# Side-chain choices in a nanobody against oligophrenin-1

The target is the Rho-GAP domain of chimpanzee (Pan troglodytes) oligophrenin-1. The site considered here combines largely nonpolar helical residues with a loop that carries charged and polar side chains.

Target sequence: MELNEVGFKFVRKCINIIETKGIKTEGLYRTVGSNIQVQKLLNAFFDPKCPGDVDFHNSDWDIKTITSSLKFYLRNLSEPVMTYRLHKELVSAAKSDNLDYRLGAIHSLVYKLPEKNREMLELLIRHLVNVCEHSKENLMTPSNMGVIFGPTLMRAQEDTVAAMMNIKFQNIVVEILIEHFGKIY

Starting binder, a nanobody of 121 residues: EVQLVESGGRLVRTGGSLRLSCAASGRTSGVDASGWFRQAPGKEREVVAAIRLISGTTWHADFVKGRFTISRDNAKNTVYLQMNSLKPEDTAVYYCAAGPSWSALKIQGYWGQGTQVTVSS

Computed backbone of the complex, before any changes:
């Protein structure tokens, strides 16, 4: 999976249908769709012969298939949206006890992302802000989104126990991005 | 799917020893990481030790170094945790996990049901 034009089209289409049909669904993004249905959707949309030729609006794809397919796309990028290069600095920023420092450091690091990565991140975080605005119905909070999207948007390059132990700080980065979206973008 | 069964947890006195076992069954293709985690009441689950099943490379948390040793028997598809010099703060439910990599254990890992270890003073 690559961060390219077809990938942006996929993400935009998923966000559109989730926000129009699924925004009030209890446990949005927490509930998992069928692996078979997720694979069918991804194979159809990313078919090299007919890329992006799937009608989400007139199909019977359920919301949990769409959210699971979106997470799968992001998790299976060759490099995570927030990049390997910035991973250590992002984790380090999240470890600070000083909230103003944390926010400023994360803000600075967001603007060190390549342009496509920053655009994708903005698109995703704006969507997650909208999801959290419906928390009375869907029961999803910035903390819940951090747990789900921390490992979805960030991944250490090396496989170490330290990387496993730092996963909670990835969650904090995403939670901060949601809570302070207006200050960062 | 991979199924994991822990055994060996029981009540022991301070200073005592236990050996935990984690037997794996089912489709183990693509599984190269295993580890022991523990969870005390009211606390978060924490990694105790980890092993790479192919290479045998190990890792141990600082709070158990010199006391606990993770090992494997590939012929039996079993991972062990030898626990020596046990302290009351080692009291927890101990979980075995297995997955494709160390960093994936908590997110994409298979988990056993847990085995209770209780260390009395």
């Amino acid at each position: 999976m690559e961060l390219n034009e077809v990938g942006f089209k996929f993400v935009r289409k998923c966000i559109n249908i989730i926000e129009t049909k699924g925004i009030k669904t209890e446990g949005l993004y927490r509930t998992v769709g069928s692996n078979i249905q997720v694979q069918k959707l991804l194979n159809a949309f990313f078919d090299p012969k007919c890329p992006g030729d799937v009608d989400f609006h007139n199909s019977d794809w359920d919301i949990k298939t769409i959210t699971s397919s979106l997470k799968f796309y992001l998790r299976n990028l060759s490099e995570p949206v927030m990049t390997y290069r910035l991973h250590k600095e992002l984790v380090s920023a999240a470890k600070s006890d000083n909230l103003d420092y944390r926010l400023g450091a994360i803000h600075s690091l967001v603007y060190k992302l390549p342009e496509k990565n920053r655009e994708m991140l903005e698109l995703l975080i704006r969507h997650l802000v909208n999801v959290c605005e419906h928390s009375k119905e869907n029961l999803m909070t910035p903390s819940n989104m951090g747990v789900i999207f921390g490992p979805t948007l960030m991944r250490a390059q090396e496989d170490t126990v330290a990387a496993m132990m730092n996963i909670k700080f990835q969650n904090i980065v995403v939670e901060i991005l949601i809570e302070h979206f207006g200050k960062i973008y | 799917e991979v199924q994991l069964v822990e055994s060996g947890g029981r009540l022991v006195r301070t200073g005592g020893s236990l050996r935990l076992s984690c037997a794996a069954s089912g489709r183990t293709s693509g599984v190269d990481a295993s580890g022991w985690f523990r969870q005390a009441p009211g606390k978060e689950r924490e990694v105790v030790a980890a092993i790479r099943l192919i290479s045998g490379t190990t890792w141990h948390a600082d709070f158990v170094k010199g006391r606990f040793t993770i090992s494997r028997d590939n012929a039996k598809n079993t991972v062990y945790l030898q626990m020596n010099s046990l302290k009351p703060e080692d009291t927890a439910v101990y979980y075995c996990a297995a997955g494709p990599s160390w960093s994936a254990l908590k997110i994409q890992g298979y988990w056993g049901q847990g085995t209770q270890v209780t260390v009395s003073s």

Every structure and outcome here is a model's prediction, not an experimental result. Numbering is sequential along each chain and follows no antibody scheme; residues numbered 151 and above belong to the target, and all others named belong to the binder.

In the starting complex, binder residues R52 in CDR2 and W102 and S103 in CDR3 form hydrogen bonds with D159 in the target's loop. Framework residues F37 and V47, with W59 in CDR2 and W102, L105 and K106 in CDR3, cover the helical patch formed by V161, M164 and M165. I107 in CDR3 lies against P151 and I167. Each mutant is made from, and compared with, the best design so far, called the incumbent.

## Mutant 1: W102F

Computed ranking against the target places W102F above the incumbent. This CDR3 position keeps its backbone hydrogen bond to D159 and its contacts with T160 and V161, and phenylalanine also rests against D159. The smaller ring may fit beside the target's loop more closely than the indole does. The change is carried forward.

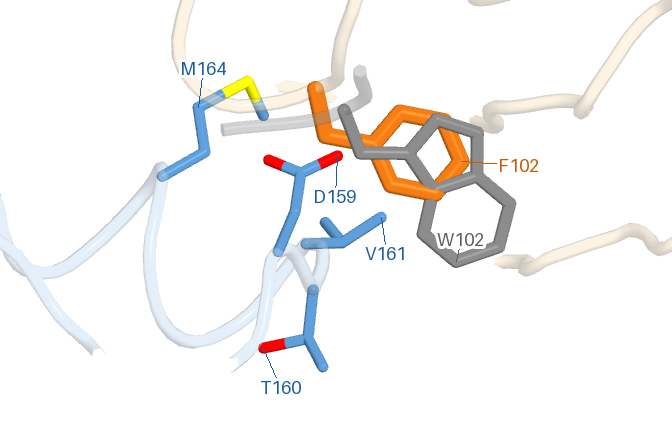
W102F beside D159, T160, V161 and M164, with the old side chain in gray, the new one in orange and target residues in blue. In every panel, a dashed line is a polar contact in that particular model; the text follows the consensus of the predictions, so the two can differ.

## Mutant 2: R52N

For this binder, R52N is predicted to hinder binding severely. Arginine reaches from CDR2 to form a salt bridge with D159 and a hydrogen bond to its backbone. Asparagine is neutral and much shorter, so it probably cannot replace these interactions, although the mutant yields no reliable complex to inspect. R52 stays.

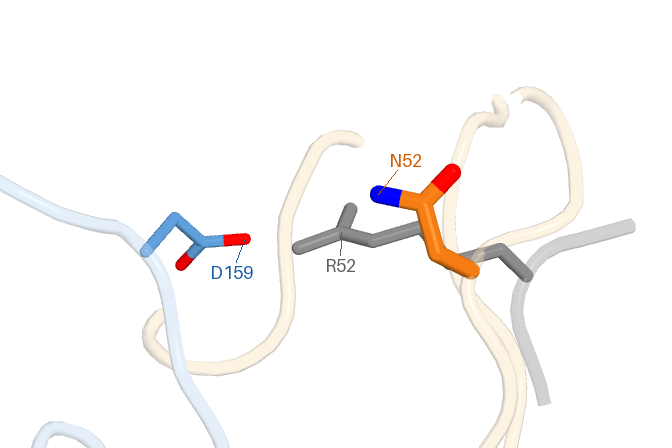
R52N beside target residue D159.

## Mutant 3: W59M

If W59M is made, predicted binding to the target is far poorer. The CDR2 tryptophan lies across V161 and M165, whereas the methionine mutant cannot be placed with confidence. Methionine is also hydrophobic, which suggests that the breadth and rigidity of the indole matter here. W59 is retained.

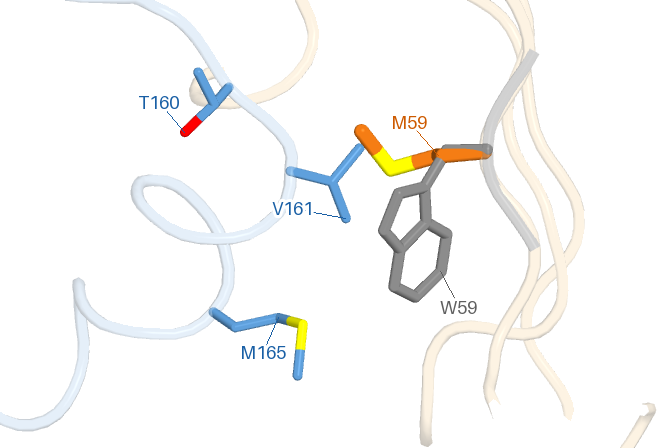
W59M laid onto the earlier design's pose, with target residues T160, V161 and M165.

## Mutant 4: F102N

The F102N mutant is expected to lose much of its affinity for the target. Phenylalanine presents a broad nonpolar face to D159, T160 and V161, and a small polar amide is presumably a poor substitute. The mutant's binding arrangement is too uncertain to show which contacts survive. The change is dropped.

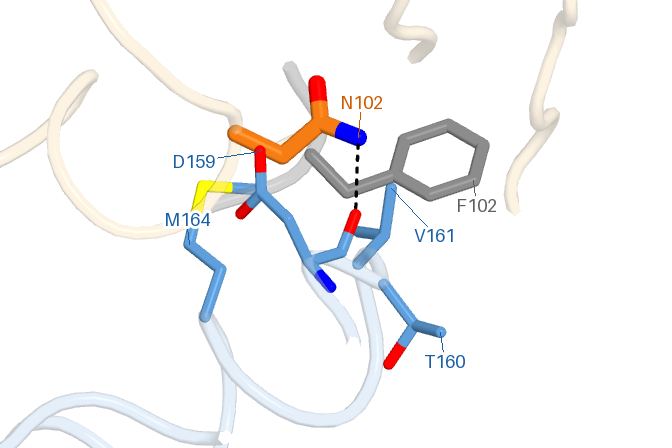
F102N among target residues D159, T160, V161 and M164.

## Mutant 5: F102L

Following F102L, the nanobody is predicted to bind far less tightly. Leucine preserves the hydrophobic character next to D159, T160 and V161, yet no dependable pose emerges. Hydrophobicity alone therefore seems insufficient, and the flat ring shared by phenylalanine and tryptophan may be what suits this surface. F102 remains.

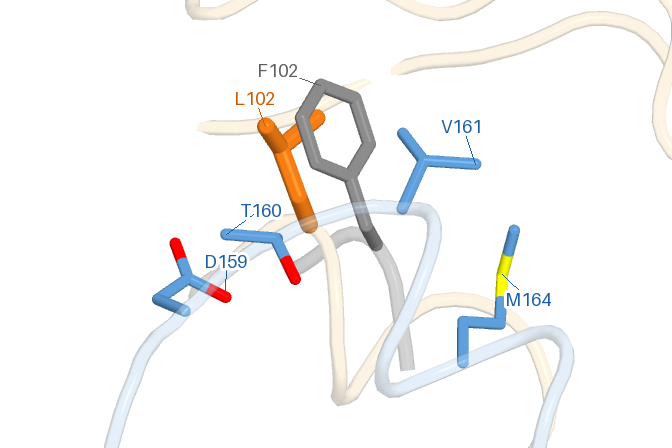
F102L with target residues D159, T160, V161 and M164.

## Mutant 6: L105I

The prediction places L105I about level with the incumbent. Both isomers touch M164 from CDR3, so the position of the branch appears to matter little. Elsewhere, binder E44 gains a salt bridge with target K168, F102 meets M164, and K106 meets I167. These added contacts bring no clear advantage, and L105 is kept.

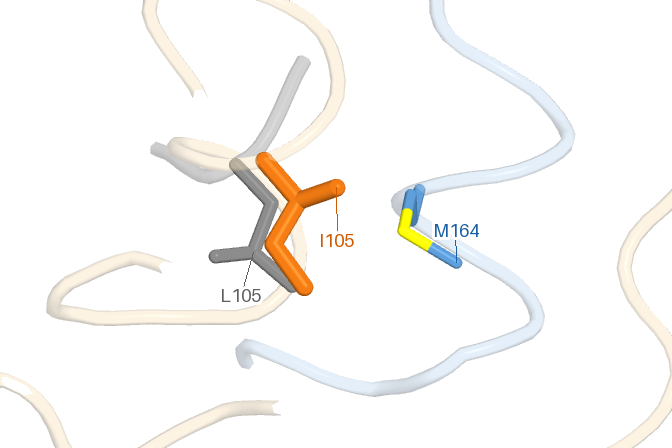
L105I next to target residue M164.

## Mutant 7: A50R

In this binder, A50R is expected to impair binding greatly. The CDR2 alanine only grazes V161, but light contact need not mean spare room. A long, charged arginine would probably crowd this nonpolar patch or bury its charge there, though the model offers no trustworthy complex to confirm either. A50 stays.

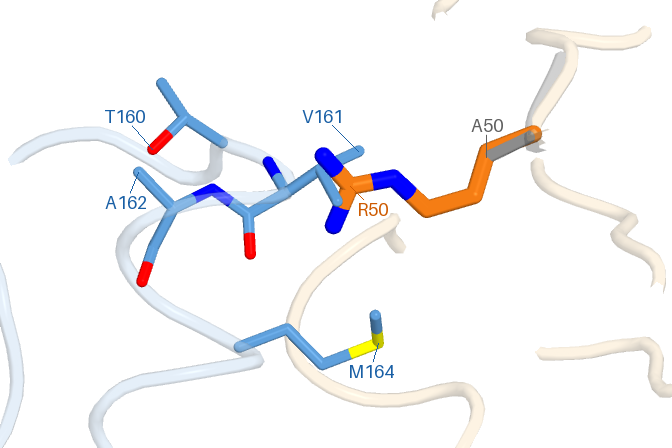
A50R superimposed on the earlier design's pose, near target residues T160, V161, A162 and M164.

## Mutant 8: S101T

If S101T is made, binding is expected to be comparable. Serine at this CDR3 position just brushes D159, while threonine makes fuller contact with it. The added methyl group is apparently accommodated, but may have little to gain beside a charged aspartate. The incumbent keeps S101.

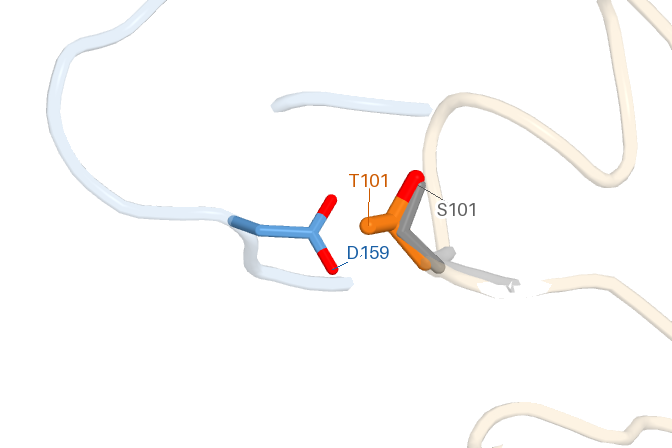
S101T alongside target residue D159.

## Mutant 9: R52K

The R52K mutant is predicted to suffer a large loss of affinity. Lysine retains the positive charge, but the model finds no convincing way to seat the mutant. The likely distinction is arginine's longer reach and planar guanidinium group, whose several hydrogen-bond donors can engage both the carboxylate and the backbone of D159. R52 is retained.

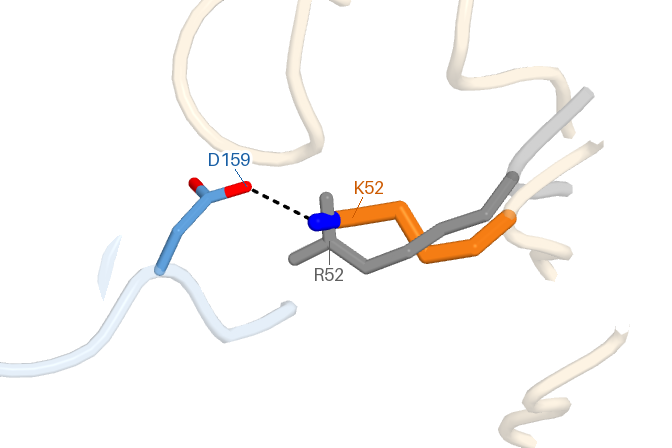
R52K near target residue D159.

## Mutant 10: S103R

Following S103R, the nanobody is predicted to bind more tightly. This CDR3 position gives up serine's side-chain hydrogen bond to D159 but keeps the one from its backbone. Arginine extends to form a hydrogen bond with the backbone of P151 and lies against P151 and R155, while K106 gains contact with I167.

The longer side chain plausibly ties CDR3 to more of the target, outweighing both the lost bond and any repulsion from R155. The incumbent becomes W102F+S103R.

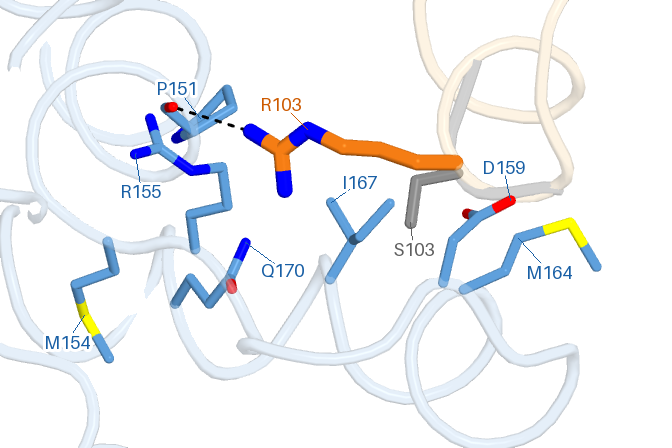
S103R amid target residues including P151, M154, R155 and D159.

## Mutant 11: R52N

On the new background, computed ranking puts R52N far below the incumbent. The change again removes the arginine that holds D159 by both side chain and backbone, and again leaves the pose unresolved. The additional arginine at position 103 evidently does not stand in for it. The change is discarded.

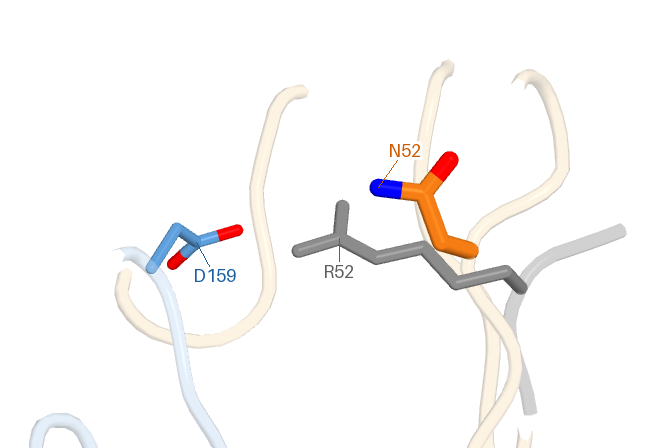
R52N shown with target residue D159.

## Mutant 12: R103A

For this binder, R103A is predicted to hinder binding. Alanine preserves the backbone hydrogen bond to D159, but loses the hydrogen bond to P151 and the packing against P151 and R155. This truncation supports the inference that arginine's benefit comes from the reach of its side chain. R103 stays.

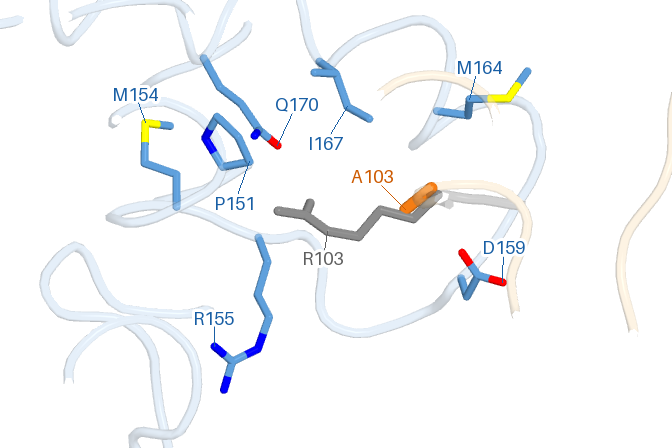
R103A with surrounding target residues, among them P151, R155 and D159.

## Mutant 13: F102L

If F102L is made with R103 present, modelled binding is again far poorer. This time the complex can be examined: leucine keeps the backbone hydrogen bond and touches D159 and T160, but not V161.

R103 also loses its hydrogen bond to P151 and settles against D159, forming a salt bridge while lying near the like charge of R155. L105 loses contact with M164, and K106 with I167. The ring at position 102 may thus help to position the rest of CDR3. F102 is kept.

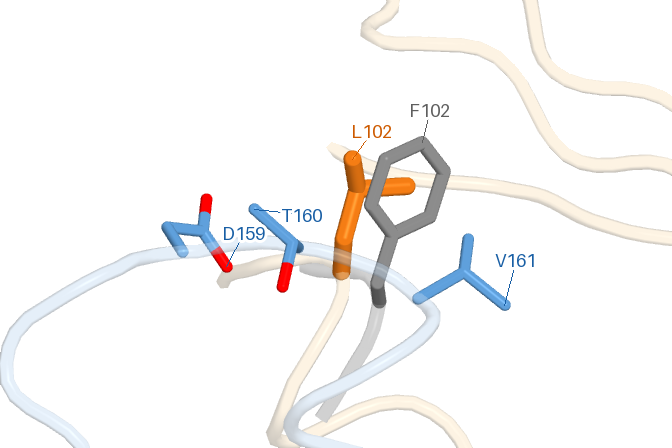
F102L against target residues D159, T160 and V161.

## Mutant 14: I107L

The I107L mutant is expected to gain affinity for the target. Both side chains contact P151 and I167 from CDR3, so the contacts alone do not explain the gain. Leucine branches one carbon farther from the backbone, which may give a more comfortable fit. The incumbent becomes W102F+S103R+I107L.

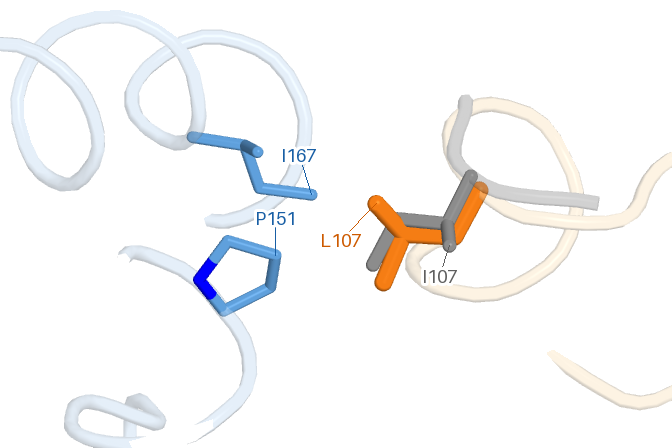
I107L beside target residues P151 and I167.

## Mutant 15: L107V

Following L107V, the nanobody is predicted to bind less tightly. Valine still touches P151 but no longer meets I167. Nearby, R103 gains packing against P151, while F102 loses a contact that it makes with M164 in the incumbent. Valine seems too short to span both of leucine's partners, and L107 remains.

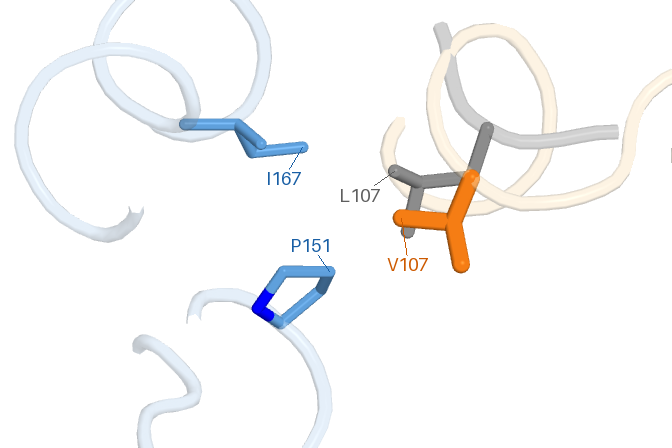
L107V with target residues P151 and I167.

## Mutant 16: F102Y

Modelling places F102Y roughly level with the incumbent. Tyrosine reproduces the backbone hydrogen bond to D159 and the contacts with D159, T160, V161 and M164. Its hydroxyl adds no hydrogen bond to the target, consistent with the ring itself being the useful feature. The incumbent keeps F102.

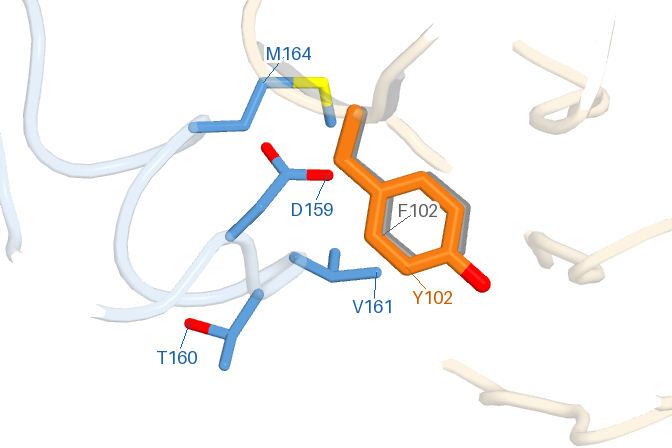
F102Y among target residues D159, T160, V161 and M164.

## Mutant 17: F102A

In this nanobody, F102A is predicted to weaken binding sharply. Alanine could in principle keep the backbone hydrogen bond, but a methyl group cannot cover the surface running from D159 to M164. Lost ring packing is the probable cause, although the mutant's placement is uncertain. The change is not kept.

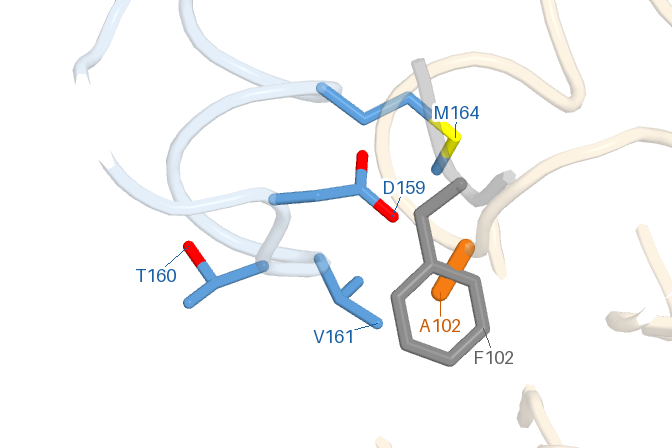
F102A overlaid on the earlier design's pose, with target residues D159, T160, V161 and M164.

## Mutant 18: L107Y

If L107Y is made, binding is expected to be far poorer. Tyrosine retains contact with I167 but loses P151. R103 trades its hydrogen bond to the P151 backbone for bonds to the backbones of A156 and E158 and comes against D159, while F102 loses its packing with D159 and M164.

The bulky ring appears to displace CDR3, and the new hydrogen bonds apparently do not compensate. L107 stays.

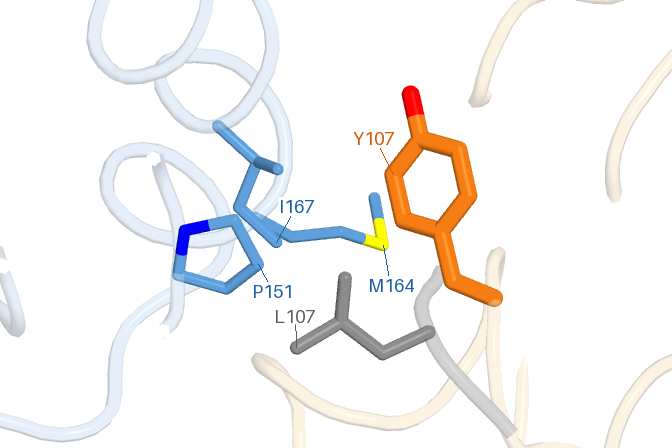
L107Y near target residues P151, M164 and I167.

## The best design and what the target favors

The best design of the series is W102F+S103R+I107L, which has a confidently modelled interface and is predicted to bind far better than the starting nanobody.

Final sequence: EVQLVESGGRLVRTGGSLRLSCAASGRTSGVDASGWFRQAPGKEREVVAAIRLISGTTWHADFVKGRFTISRDNAKNTVYLQMNSLKPEDTAVYYCAAGPSFRALKLQGYWGQGTQVTVSS

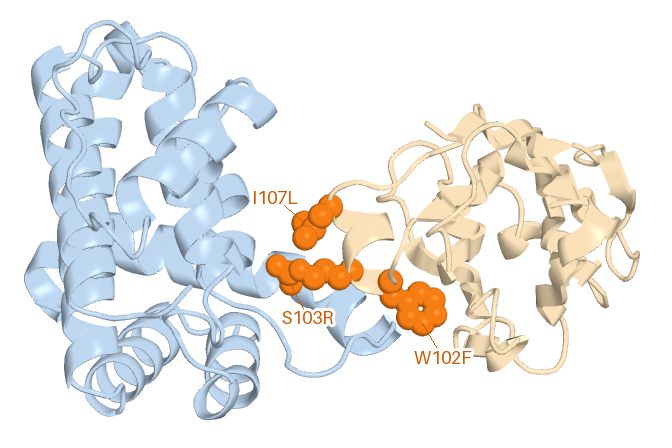
The whole final complex, with the target in pale blue, the binder in pale orange and side chains that differ from the start as orange spheres.

At the target's loop, the predictions favor arginine at binder position 52 to engage D159, and a six-membered aromatic ring at 102 to cover D159, T160, V161 and the nearby M164. Phenylalanine and tyrosine serve about equally, and tryptophan less well than phenylalanine. Arginine is preferred to serine or alanine at 103, where it reaches the backbone of P151.

Over the nonpolar helical surface, the predictions favor tryptophan at 59 against V161 and M165, and leucine at 107 between P151 and I167. Position 105 accepts leucine or isoleucine, just as 101 beside the loop accepts serine or threonine. F37, V47 and K106 also contact the helical surface, but their preferences are untested.

The predictions disfavor lysine or asparagine at 52, methionine at 59, nonaromatic side chains at 102, arginine in place of the small A50, and either the shorter valine or the bulkier tyrosine at 107. At the positions that carry this modelled interface, a side chain needs suitable length and shape as well as suitable charge or hydrophobicity.